The target is flavodoxin from Eubacteriales.

Target sequence: MNRVVYVSRGGNTKKLADAIAKGAGAPAVSVEHFDPSESVDTLYVGASIYAGAIDGRLRRFLAGLKPSQVKCVVVFGTSAGKKTALPEIKSILEPKGIGVSNDEFHCRGSFLFANRGRPDGEDLRQAEAFAERTCREQK

Starting binder: SKEGLLRKIRSLRENLEIIKRQRDLDEKLRMFKELNRELVAFLLFLEEEGNSDEEVREEFMSLVDDFKRFMREFRAELRRNGMHDSFFDGQENQ

All structures and mutation effects described here come from computation, not from experiment.

## Mutant 1

What do the binder loop mutations Q91E and Q94E do?

Result: Predicted binding is about unchanged, so the starting design remains the parent. Position 91 trades a faint contact with target R116 for packing against F113, while position 94 loses its slight touch on target S110.

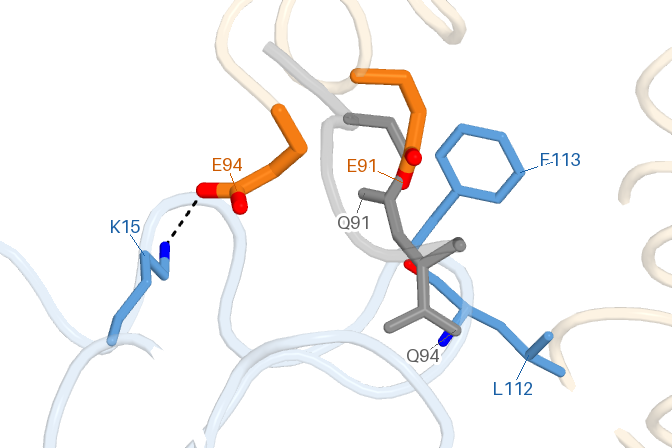
Q91E and Q94E near target L112 and F113, with old side chains gray, new ones orange and target residues blue. The close-ups each come from a single predicted structure, whose polar contacts are dashed; some don't hold up in repeat predictions, and the text doesn't count them.

## Mutant 2

What if Q94E is paired with K68R in helix 3?

Result: This is a comparable predicted binder, and the parent stays. K68 rests against target L112, whereas R68 only grazes F111 and L112. Binder E94 now meets target Y50.

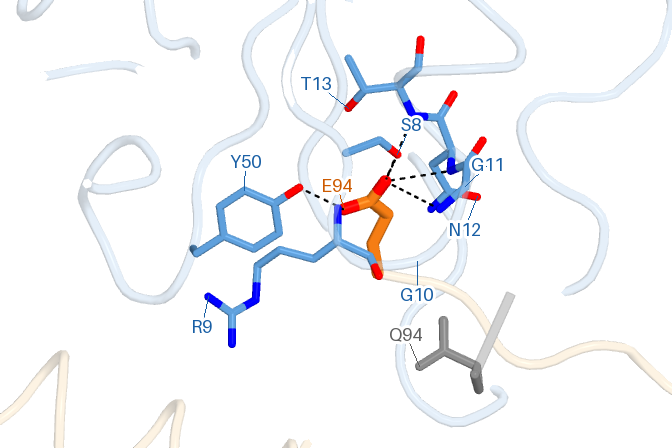
Q94E beside target R9, G10 and Y50.

## Mutant 3

How does the binder fare with F32S and L44V in helix 2?

Result: It is a poorer predicted binder and is dropped. In the parent, F32 contacts target F113 and L44 contacts target A80. Smaller side chains may weaken this packing, but the mutant cannot be placed reliably, so its contacts are unknown.

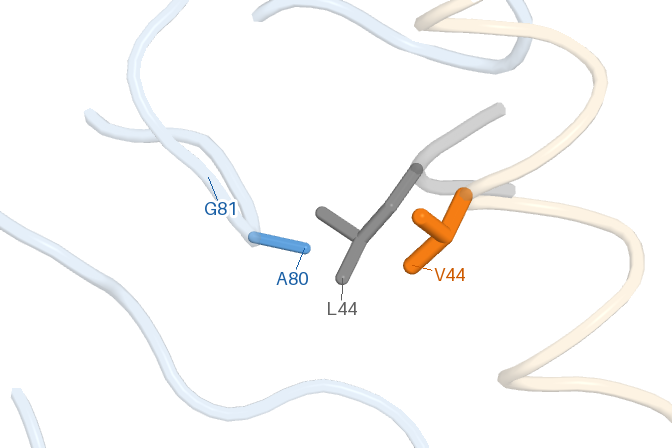
L44V with target A80 and G81.

## Mutant 4

What happens when L44V comes with the loop mutation N51R?

Result: A poorer predicted binder emerges, and the parent is retained. Its L44 meets target A80, and its N51 brushes target A51 and G52; the mutant's placement is uncertain. L44V is a suspect because mutant 3 shares it, but it is not tested alone.

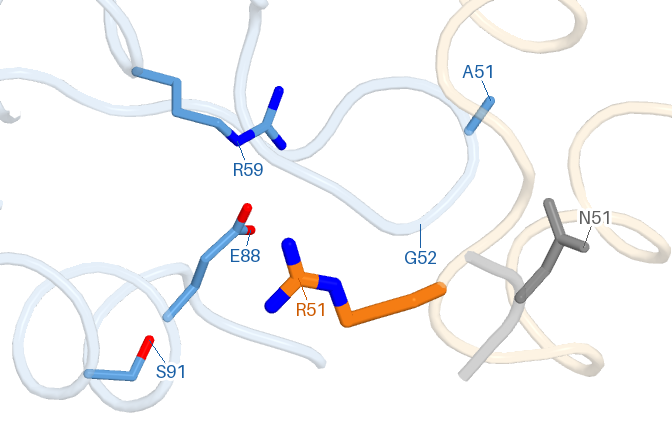
N51R with target A51, G52, R59 and E88.

## Mutant 5

Do L46F in helix 2 and M71V in helix 3 change the prediction?

Result: The mutant is a similar predicted binder and is not kept. Position 46 still touches target A51, and position 71 target F113, suggesting that both accept other hydrophobic shapes.

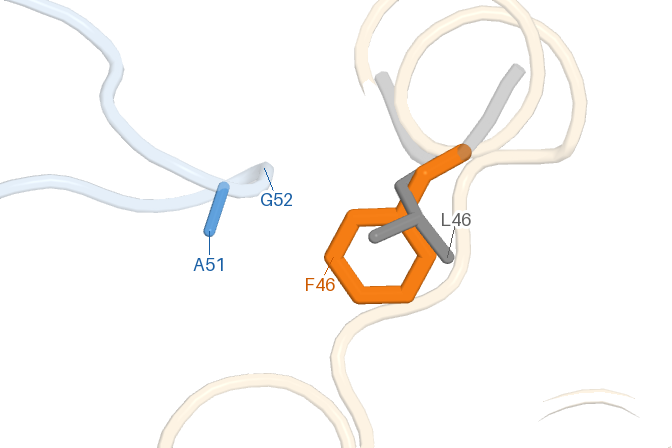
L46F beside target A51 and G52.

## Mutant 6

What follows from the loop mutations G50S and N51S?

Result: Predicted binding holds level, and the parent stands. Binder S50 skims target G52 as well as K83, while position 51 loses its light contacts. Binder S52 gains a hydrogen bond to the target A51 backbone, without net benefit.

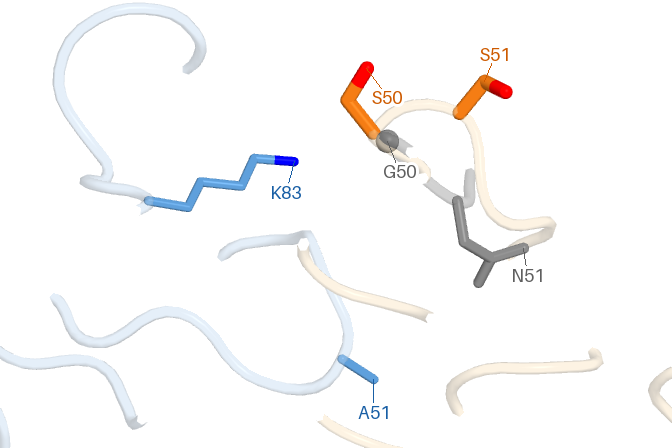
G50S and N51S near target A51 and K83.

## Mutant 7

How does Q91R compare with the parent?

Result: It is an equivalent predicted binder and is set aside. Where Q91 grazes target R116, arginine lies against F113, as glutamate does in mutant 1. Charge seems to matter little here.

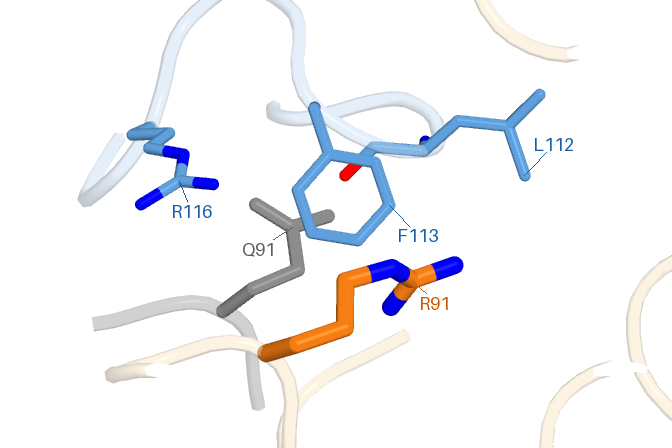
Q91R with target L112, F113 and R116.

## Mutant 8

What does removing a side chain with L46G do?

Result: The mutant is neither a better nor a poorer predicted binder, so L46 stays. Packing on target A51 fades at binder positions 46 and 43, while binder E47 picks up target K83, perhaps in compensation.

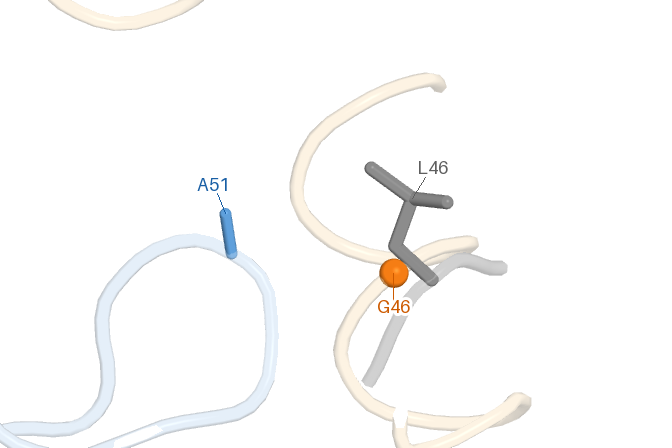
L46G next to target A51.

## Mutant 9

What is the effect of F88L in the binder's tail?

Result: Predicted binding is much the same, and F88 is retained. Leucine gives up the ring's contact with target F113, while binder R57 gains one with target Y50. This aromatic pairing appears dispensable.

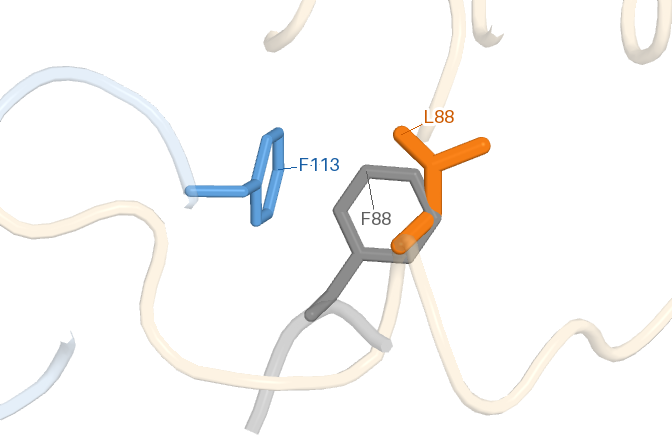
F88L with target F113.

## Mutant 10

How do V40A in helix 2 and Q94N in the tail fare?

Result: They make a poorer predicted binder and are discarded. The parent's V40 nestles against target F111 and A114, whereas Q94 hardly reaches target S110. Lost packing at position 40 is a plausible cause, but the mutations are not separated and the mutant has no dependable modelled position.

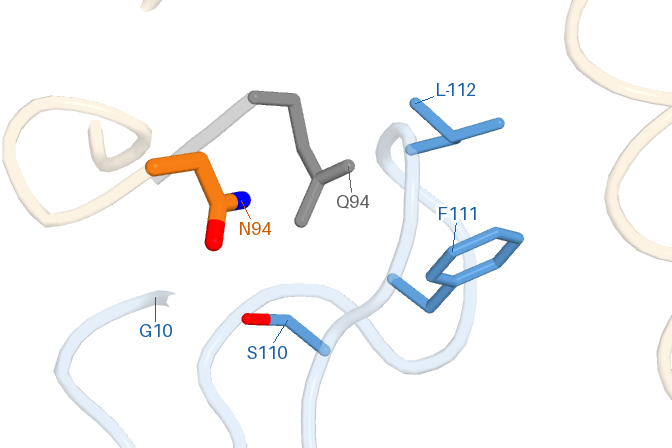
Q94N near target S110, F111 and L112.

## Mutant 11

What happens when E47D shortens an acidic side chain in helix 2?

Result: This is a better predicted binder, and it becomes the parent. D47 keeps the contact with target I49 and adds hydrogen bonds to the backbone of A51 and G52. The shorter side chain probably positions its carboxylate to meet that loop's amides. Binder R57 also bonds to the target A53 backbone and no longer lies close to the like-charged target R59.

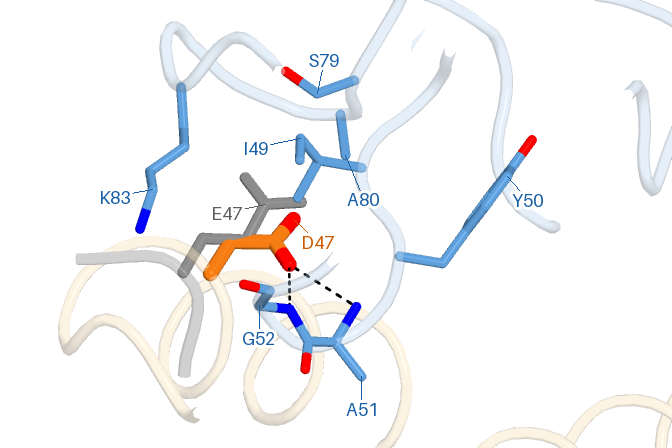
E47D with target I49, Y50, A51 and G52.

## Mutant 12

What does D47S do at the same position?

Result: The mutant is a far poorer predicted binder, so D47 stays. Serine only brushes target I49, A51, G52 and K83. Aspartate's backbone hydrogen bonds disappear, as does the bond from binder R57 to target A53. A small, neutral hydroxyl apparently cannot replace the carboxylate.

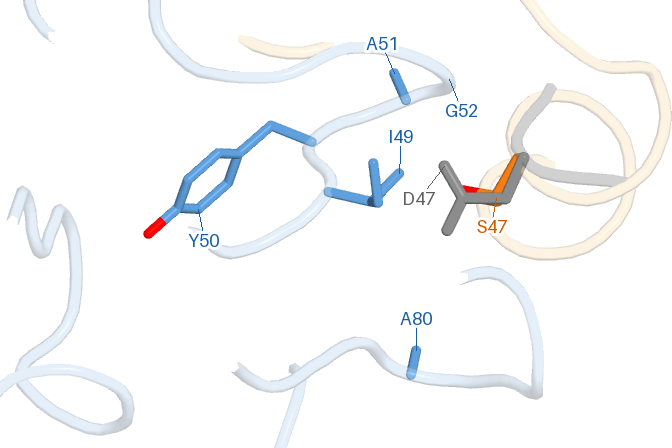
D47S with target I49, A51 and G52.

## Mutant 13

How does F32I perform alongside the tail mutation S86K?

Result: It is about as good a predicted binder as the parent, which stays. Position 32 loses target F113, and position 86 its faint contact with target R116. Binder V40 also lets go of target L112, and binder F87 loses its backbone bond to R116. The contacts do not explain why these losses are tolerated.

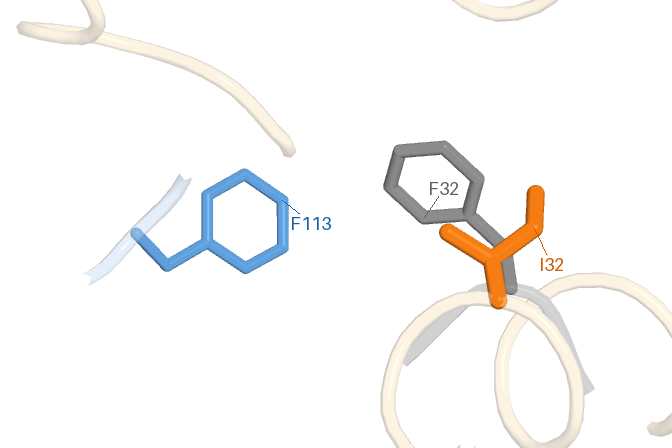
F32I beside target F113.

## Mutant 14

What comes of combining D47T with D89E in the tail?

Result: The pair gives a poorer predicted binder and is not adopted. T47 keeps target I49 and the bond to G52, but loses the bond to A51. Position 89 loses its backbone bond to target R116. Binder R57 gives up its bond to target A53 and again approaches R59. New bonds from binder E48 to the target K82 and K83 backbone apparently fail to compensate. Either mutation could contribute.

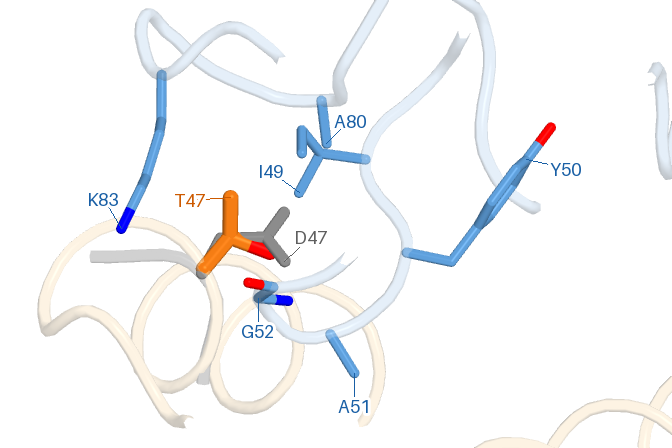
D47T with target I49, A51, G52 and K83.

## Mutant 15

What do S52R in the loop and M61R in helix 3 do together?

Result: They yield a far better predicted binder, the new parent. S52 has no stable partner, whereas R52 forms a salt bridge with target E88. R61 lies against target R9 and Y50 as methionine does, but brings positive charge near R9. Binder R57 gains a bond to the target I54 backbone and binder F60 meets Y50, while binder D65 loses its salt bridge with R9 and binder V40 its contact with target L112. The new salt bridge is a plausible driver, though neither mutation is isolated.

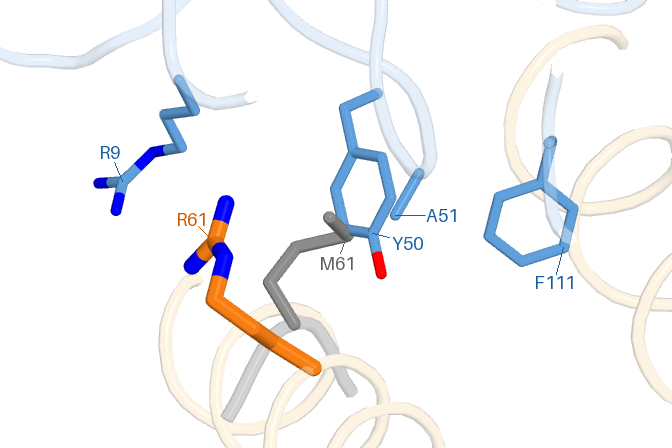
M61R near target R9 and Y50.

## Mutant 16

How do L43M in helix 2 and Q91V in the tail compare with the parent?

Result: The mutant is a better predicted binder, and both mutations are kept. Like leucine, M43 contacts target Y50, A51 and F111, though binder F60 leaves Y50. Where Q91 meets only target F113, V91 also reaches L112 and R116. Valine may suit this largely nonpolar patch, or flexible methionine may fit more snugly; their shares are unknown.

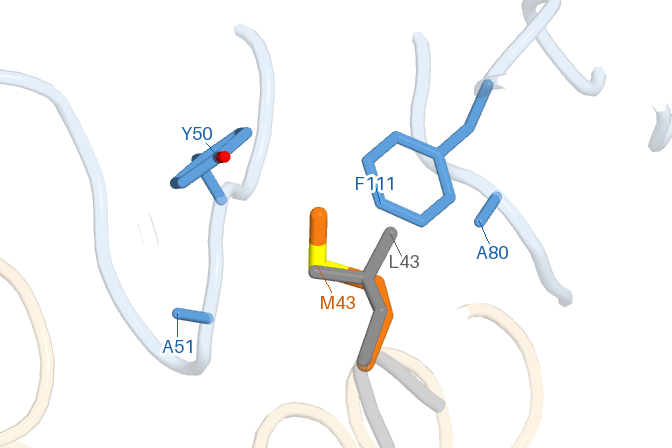
L43M among target Y50, A51 and F111.

## What the target wants

The best design carries L43M, E47D, S52R, M61R and Q91V. It is a far better predicted binder than the start, with a confidently modelled interface.

Final sequence: SKEGLLRKIRSLRENLEIIKRQRDLDEKLRMFKELNRELVAFMLFLDEEGNRDEEVREEFRSLVDDFKRFMREFRAELRRNGMHDSFFDGVENQ

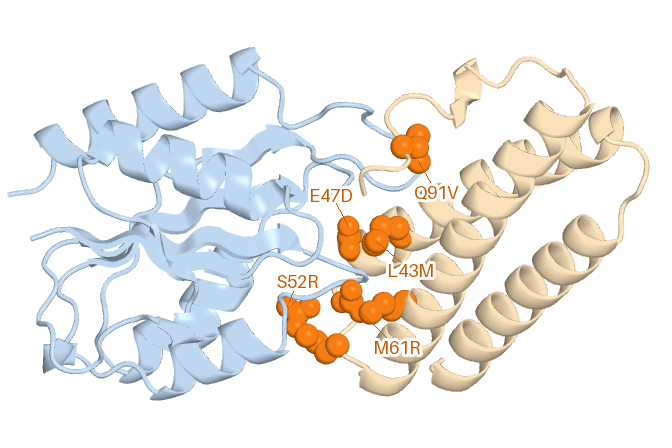
The final complex, with the target pale blue, the binder pale orange and side chains that differ from the start as orange spheres.

The predictions favor nonpolar cover for the target's F111 to A114 loop, supplied by binder residues including L39, V40, M43, F60, V64, F67 and V91. At the target's I49 to I54 stretch they favor hydrogen bonds to the backbone, notably from binder D47 and R57. The clearest preference is aspartate at position 47, over both glutamate and serine. Arginines at 52 and 61 are favored as a pair, with R52 reaching target E88.

The predictions argue against replacing D47 and, less certainly, against shrinking binder V40 or L44. Binder positions 46, 71 and 88 tolerate the changes tried. Nearby like charges need not rule out a design: the final model has binder R57 near target R59 and binder R61 near target R9.